Side-chain substitutions in an antibody Fv against a cyanobacterial DUF2605 protein

The target is a DUF2605 domain-containing protein from Cyanobacteriota, possibly a single domain of it: MFSSDLPEPDLLKTVLLPLLEDFQYWFGRSRSLLESEEITFLSQDQQADLLARVCQAQQEVMAAQALFNATDGQVGVETAALMPWHQLVTECWQVGMRLRTEKSRS

The starting binder is an antibody Fv: VH: EVQLVQSGAEVKKPGASVKVSCKASGYTLTDYNIHWVRQAPGQGLEWIGYINPKDGETTYRRKFQGRVTMTADTSTSTVYMELSSLRSEDTAVYYCARDENILIAFAYWGQGTLVTVSS VL: DVQVTQSPSSLSASVGDRVTITCRSSQSVLNRHGYHPLSWYLHKPGKAPQLLIYEAKNRDSGVPDRFSGSGSGTDFTLTISSLQPEDFATYYCQQEVLYIITFGQGTKVEIK

The predicted pose of the binder on its target:
């Protein structure tokens, strides 16, 4: 974990902690989708892969939350991790939207 | 067929508690969050909070913090909402509703439970 | 806390009329990931609410084509292009902002 230009720990807590909570919230919803529905436009392998990637991302966010808390906000999150997490949330949301839309056409 | 079936109407005195049940069928309870929403006479819909039945985690609207408790019993596919320290303004129809995961929309609702609080 | 205001609070209209209902949020509904978790419901006395529109613009399964949703940010609209007798109901918008669900106060649509 590194930070290139971090402000005071209290300011980091007000920015980073809500962002990590946001990722946990959306990854939780993504996981529920992928565990509860058969995604008809994905193969079983594709759906299993997407679920595995979401579970891995949840663990990464959880580890980042734990480290942030254990260091009292002194250690941040690698910015290189944030974009892949956002892209994964977007991918899962697009899957959920498409699934609901295809059910509506039936 | 997804169904949410709630317990029957309740009449309570001020200061008492009420516990409303919501039994899920047609799907696995732990796959979706269950929300509670109420409607007082002549009023709109008011969100109370939700429970994740998989791990028991809850989120309550601030107004209800300290008076509401939501629980889940996965063995009976049932969630419960208990509201304590009842007041006359808690008179309402209480609904459970299933969260459609990533969409944050409620496509399946229970039939509603009327709770009347009167002296 | 986020406030959601619908307008009008009530209206009377004839079968065949175009009806427009507005939902305004005190904060943007657009979340960090570019989505609007905003939904519209129809509610009749003695029945559970019925989902009409999700993600601001998408019609749910079985909802007639006369219902449409639009808007972004803080301002959203439900339109009924040609009101039918079965559309007499109260309509609610519902949003999620910062993990809290809020309903608008409702719009009662009465058929003349």
């Amino acid at each position: 974990m590194f930070s290139s230009d971090l402000p005071e720990p209290d300011l980091l807590k007000t920015v980073l902690l809500p962002l990590l909570e946001d990722f946990q919230y959306w990854f939780g919803r993504s996981r529920s989708l992928l565990e509860s529905e058969e995604i008809t436009f994905l193969s079983q392998d594709q759906q299993a892969d997407l679920l595995a990637r979401v579970c891995q991302a949840q663990q990464e966010v959880m580890a980042a939350q734990a480290l942030f808390n254990a260091t009292d906000g002194q250690v941040g999150v690698e910015t290189a991790a944030l974009m892949p997490w956002h892209q994964l949330v977007t991918e899962c949301w697009q899957v959920g939207m498409r699934l609901r839309t295809e059910k509506s056409r039936s | 067929e997804v169904q949410l079936v709630q317990s029957g109407a309740e009449v309570k005195k001020p200061g008492a508690s009420v516990k409303v049940s919501c039994k899920a069928s047609g799907y696995t309870l732990t796959d979706y969050n269950i929300h509670w929403v109420r409607q007082a006479p002549g009023q709109g819909l008011e969100w109370i909070g939700y429970i994740n039945p998989k791990d028991g985690e809850t989120t309550y609207r601030r107004k209800f913090q300290g008076r509401v408790t939501m629980t889940a019993d996965t063995s009976t596919s049932t969630v419960y909402m208990e509201l304590s320290s009842l007041r006359s303004e808690d008179t309402a129809v209480y609904y459970c509703a299933r969260d459609e995961n990533i969409l944050i929309a409620f496509a399946y609702w229970g039939q509603g439970t009327l709770v009347t609080v009167s002296s | 806390d986020v406030q959601v205001t619908q307008s009008p609070s009530s209206l009377s209209a004839s079968v065949g009329d175009r009806v427009t209902i507005t939902c305004r949020s005190s904060q943007s509904v657009l979340n960090r990931h570019g989505y609007h978790p905003l939904s519209w419901y129809l509610h009749k006395p003695g029945k559970a609410p019925q989902l009409l529109i999700y993600e601001a613009k998408n019609r749910d399964s079985g909802v007639p084509d006369r219902f449409s949703g639009s808007g972004s940010g803080t301002d959203f609209t439900l339109t009924i292009s040609s009101l039918q007798p079965e559309d007499f109901a109260t309509y609610y918008c519902q949003q999620e902002v910062l993990y809290i669900i809020t309903f608008g106060q409702g719009t009662k649509v009465e058929i003349k």

Binder residues are marked HC for the heavy chain or LC for the light chain, and unmarked residues belong to the target. Numbering runs sequentially along each chain, without an antibody numbering scheme. All structures and binding outcomes here are computed, not measured.

The site is almost entirely helical. It has a hydrophobic middle that includes W26, L33, W93 and M97, bordered by charged residues such as D22, R29, E35 and R100. CDR-H3 lies against the middle, CDR-L1 and CDR-L3 meet the D22 side, and CDR-H1 and CDR-H2 reach the stretch from E35 to E37. Each variant is compared with its parent, the best design up to that point.

With HC L103E/LC D60Q, predicted affinity falls sharply. In the parent, HC L103 of CDR-H3 rests against M97 and R100, while LC D60 of CDR-L2 forms a salt bridge with R100. The variant cannot be placed reliably on the target, so its contacts are unknown. Putting a carboxylate where a leucine packs is a plausible cost, but this pair cannot separate the two effects. Neither substitution is kept.

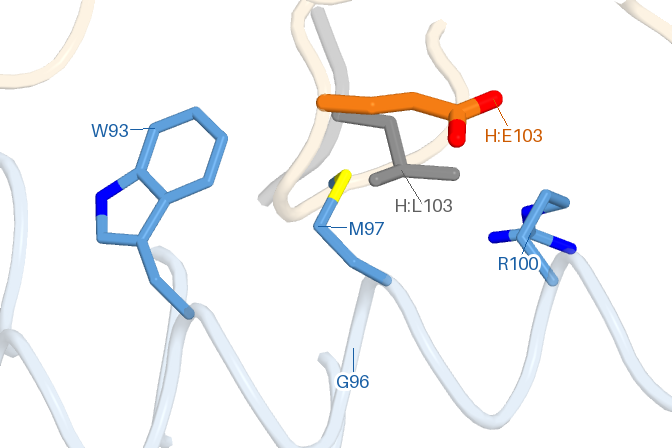
HC L103E near W93, G96, M97 and R100, with the old side chain in gray, the new one in orange and target residues in blue. Each close-up shows one of several predicted models, with close polar atoms joined by dashes; a bond that most other predictions lack is treated as absent in the text.

LC Y99H, in CDR-L3, raises predicted affinity and becomes the parent. Histidine does what tyrosine did, hydrogen bonding to D22 and lying against D22 and Y25. Nearby, LC E96 gains contact with Y25, and LC R32 loses its salt bridge to D22. The smaller ring may let the loop settle better, though the contacts offer no clear explanation.

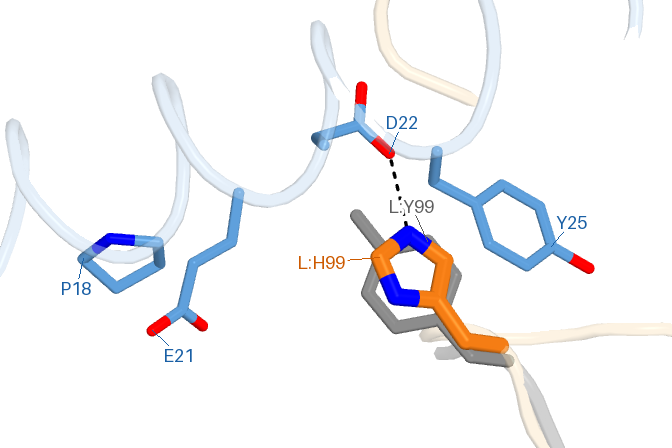
LC Y99H beside target residues E21, D22 and Y25.

Predicted affinity falls with LC H33S, and the parent stays. This CDR-L1 histidine hydrogen bonds to D22 and H86 while fitting among F23, W26, H86 and V89. Serine trades all of that for a hydrogen bond and contact with T90, and several other light-chain contacts with the hydrophobic middle disappear. The LC R32 salt bridge returns, but apparently cannot make up for the missing ring.

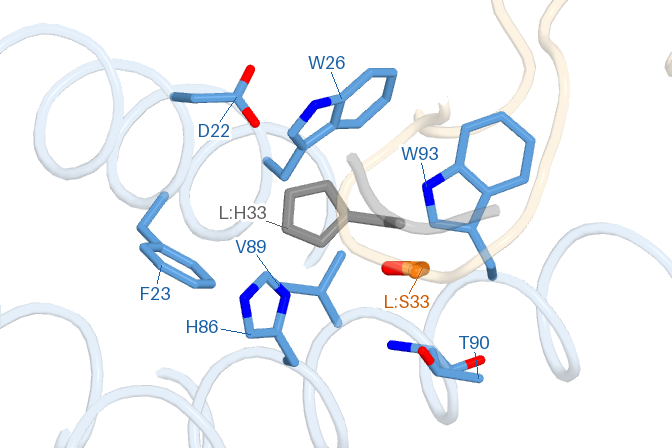
LC H33S among D22, F23, W26, H86, V89 and T90.

HC K54Y leaves predicted affinity about the same and is not carried forward. The lysine, in CDR-H2, pairs with E35, whereas tyrosine finds no lasting contact. The salt bridge seems to be worth little, as is common at the edge of an interface, where water competes for both charges.

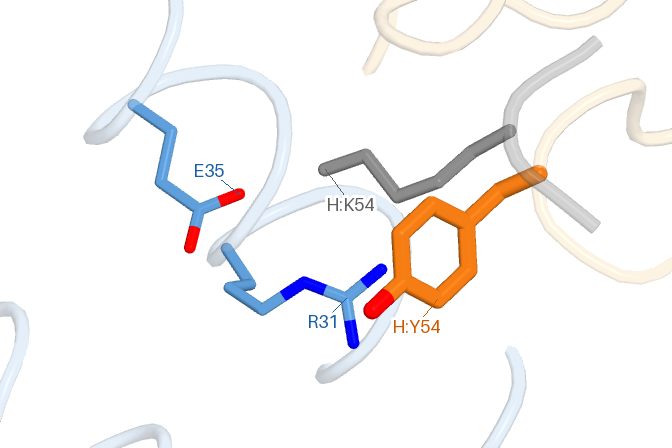
HC K54Y with target residues R31 and E35.

LC H99I brings a large fall in predicted affinity, so histidine remains. Isoleucine still touches Y25 and reaches E21, but it gives up both the packing and the hydrogen bond with D22. Tyrosine and histidine each offer a flat ring with a hydrogen-bond donor, which suggests that this combination matters more here than hydrophobic bulk.

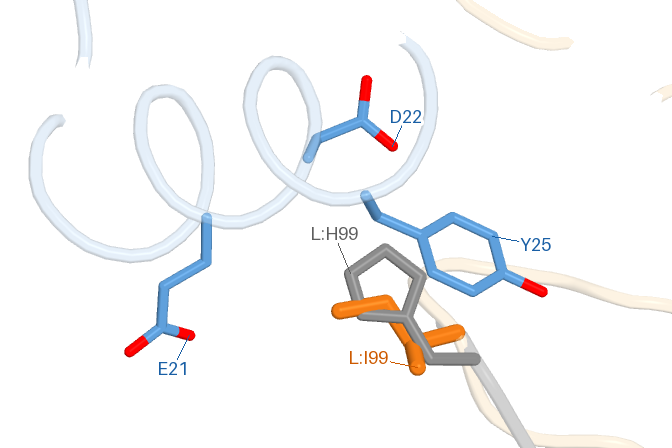
LC H99I next to E21, D22 and Y25.

In CDR-H3, HC N101F lowers predicted affinity and is set aside. Phenylalanine keeps the asparagine's backbone hydrogen bond to R29 and its contacts with S32 and L33. The losses appear elsewhere, as HC I102 parts from C92 and LC Y35 from W26. The larger side chain may nudge the binder out of its close fit with the hydrophobic middle.

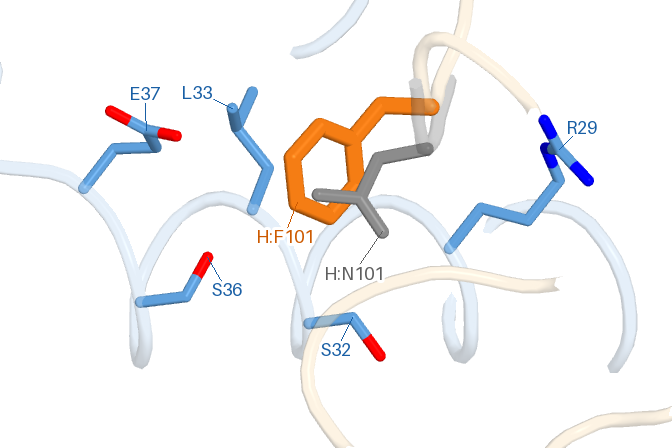
HC N101F alongside R29, S32, L33 and S36.

Predicted affinity holds steady with LC D60W, and the parent is retained. Tryptophan leans on R100 in place of the aspartate's salt bridge. HC E100 also loses its salt bridge to R100, and HC L103 its contact with M97. An aromatic ring against arginine can be favorable, which may offset those losses. This tolerance hints that HC L103E was the more damaging half of the earlier pair, although LC D60Q is not tested alone.

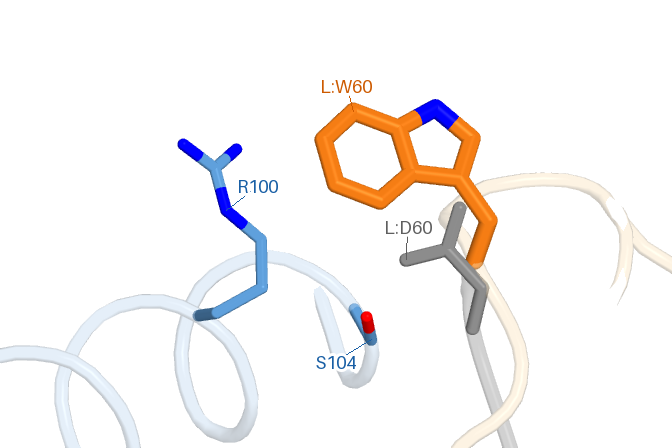
LC D60W with target residues R100 and S104.

The double substitution HC Y32F/HC A105I raises predicted affinity, and both changes join LC Y99H in the parent. In CDR-H1, the tyrosine touched S36 and hydrogen bonded to E37, while phenylalanine simply rests against E37. In CDR-H3, the alanine had no stable contact, but isoleucine is long enough to reach R100. HC L103 also gains G96, and LC R32 recovers its salt bridge with D22. Added packing is a reasonable explanation, but neither substitution can be credited separately.

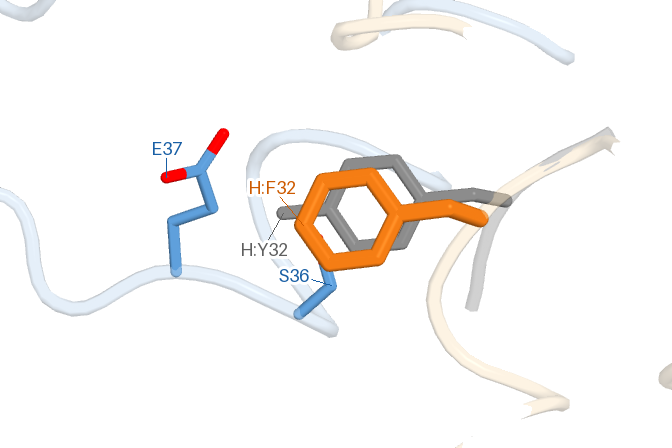
HC Y32F beside S36 and E37.

With HC L103F, predicted affinity falls, and leucine is kept. Both side chains contact W93, G96, M97 and R100, and the variant even adds a backbone hydrogen bond to R29. The contacts therefore do not explain the result. A rigid ring may fit this surface less comfortably than a branched aliphatic chain.

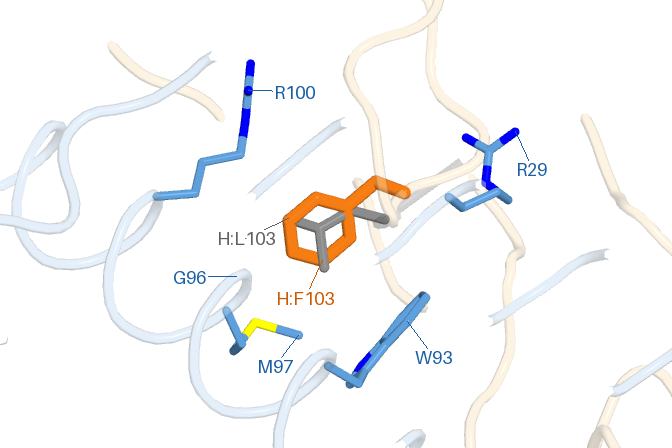
HC L103F among R29, W93, G96, M97 and R100.

LC R32L makes little difference to predicted affinity and is not adopted. The CDR-L1 arginine lies against L19 and D22 and forms a salt bridge with the latter, while leucine only grazes L19, D22 and H86. Across the interface, new hydrogen bonds link the HC D31 backbone to S36 and HC N101 to E37. Either these compensate or the arginine contributes little.

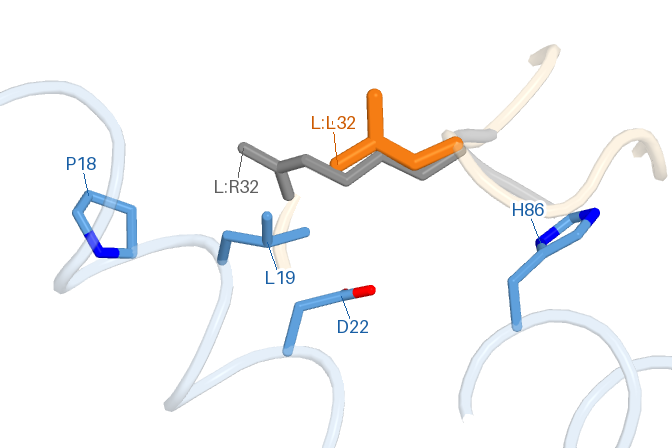
LC R32L near L19, D22 and H86.

HC I102W lowers predicted affinity, leaving the parent in place. The isoleucine sits at the heart of the CDR-H3 interface, against W26, R29, S30, L33, C92 and W93. Tryptophan keeps these partners and adds G96, but HC N101 loses L33 and HC L103 loses G96. The space seems already well filled, so extra bulk probably displaces the neighbors.

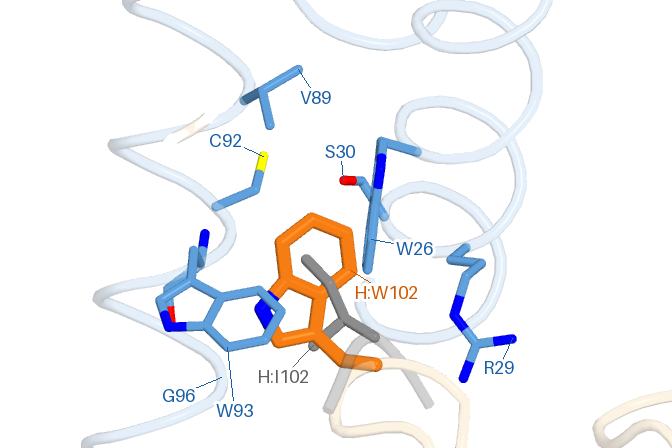
HC I102W surrounded by W26, R29, S30, C92, W93 and G96.

Predicted affinity also falls with LC Y35P, which is dropped. The CDR-L1 tyrosine lies against W93, and proline touches both W93 and W26. Hydrogen bonds appear from HC N101 to E37 and from LC E55 to W93, but HC L103 no longer packs against W93, nor LC H99 against D22. Proline restricts the backbone and may reshape the loop at the expense of nearby packing.

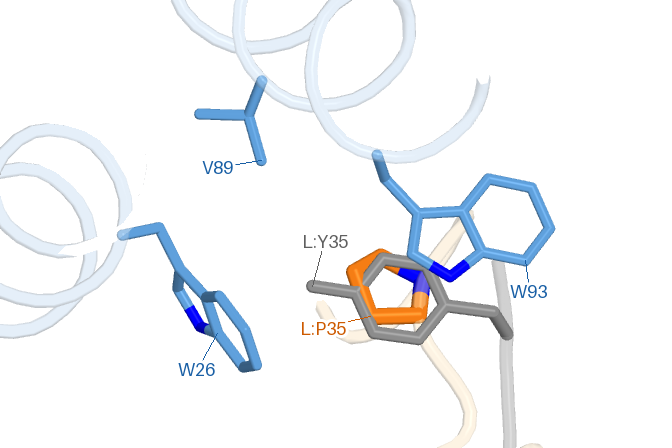
LC Y35P with W26, V89 and W93.

For HC D31H, predicted affinity is essentially unchanged, and so is the parent. Aspartate and histidine both touch S36 from CDR-H1, suggesting that this peripheral contact does not depend on a negative charge.

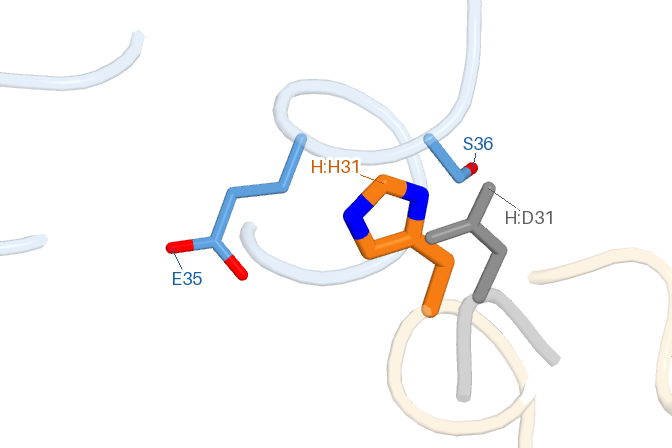
HC D31H next to E35 and S36.

Predicted affinity rises with LC H33Y, which is carried forward. Tyrosine loses the histidine's hydrogen bond to H86, but keeps the one to D22, retains contact with F23, W26, H86 and V89, and extends to W93. Around it, LC R32 gains a backbone hydrogen bond to H86, LC Y35 reaches M97, and framework residue LC Y54 hydrogen bonds to the backbone of T101. Together with the serine result, this suggests that the aromatic-rich pocket rewards a ring that fills it while still bonding to D22.

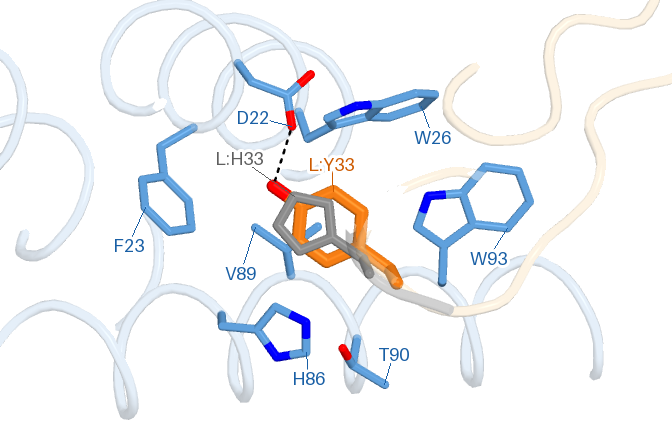
LC H33Y among D22, F23, W26, H86, V89 and W93.

On this new parent, LC R32L again leaves predicted affinity about level, and arginine stays. Leucine preserves the backbone hydrogen bond to H86 but loses the contacts with L19 and D22, including the salt bridge. No new contacts appear elsewhere this time, which strengthens the inference that the arginine side chain adds little.

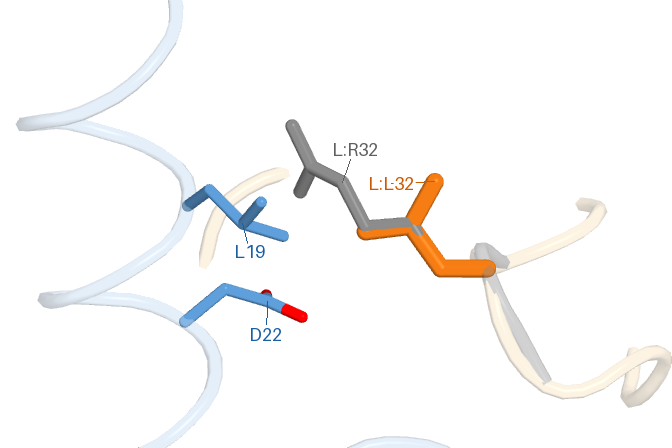
LC R32L beside L19 and D22.

The best design of the series is HC Y32F/HC A105I/LC H33Y/LC Y99H. Its predicted affinity is far above that of the start, and its interface is modelled with confidence.

Its sequence is: VH: EVQLVQSGAEVKKPGASVKVSCKASGYTLTDFNIHWVRQAPGQGLEWIGYINPKDGETTYRRKFQGRVTMTADTSTSTVYMELSSLRSEDTAVYYCARDENILIIFAYWGQGTLVTVSS VL: DVQVTQSPSSLSASVGDRVTITCRSSQSVLNRYGYHPLSWYLHKPGKAPQLLIYEAKNRDSGVPDRFSGSGSGTDFTLTISSLQPEDFATYYCQQEVLHIITFGQGTKVEIK

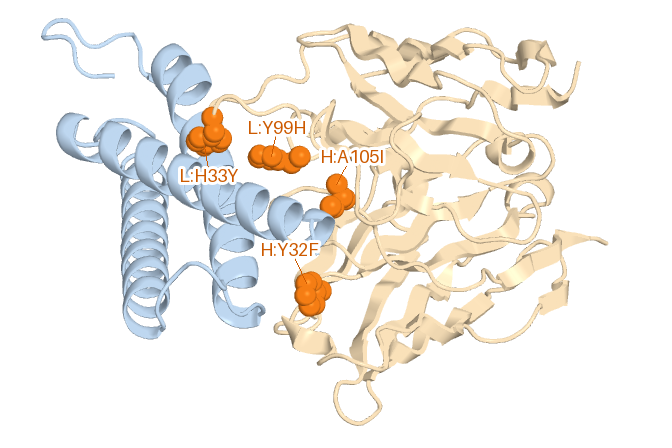
The whole final complex, with the target in pale blue, the binder in pale orange and the side chains that differ from the start as orange spheres.

Against this target, the predictions favor branched aliphatic side chains in CDR-H3, with HC I102 against W26, C92 and W93, and HC L103 against W93, M97 and R100. On the D22 side they favor rings that can donate a hydrogen bond, with tyrosine the best tried at LC 33 and histidine at LC 99. HC F32 and HC I105 are favored as a pair. The charged residues HC D31, HC K54, LC R32 and LC D60 seem less important, since each accepts a replacement with little predicted change.

The changes to avoid, by these predictions, are large aromatics at HC 101 to 103, proline at LC 35, loss of the polar ring at LC 33 or LC 99, and probably a negative charge at HC 103. A close fit in the middle and hydrogen bonds to D22 appear to count for more than salt bridges around the edge.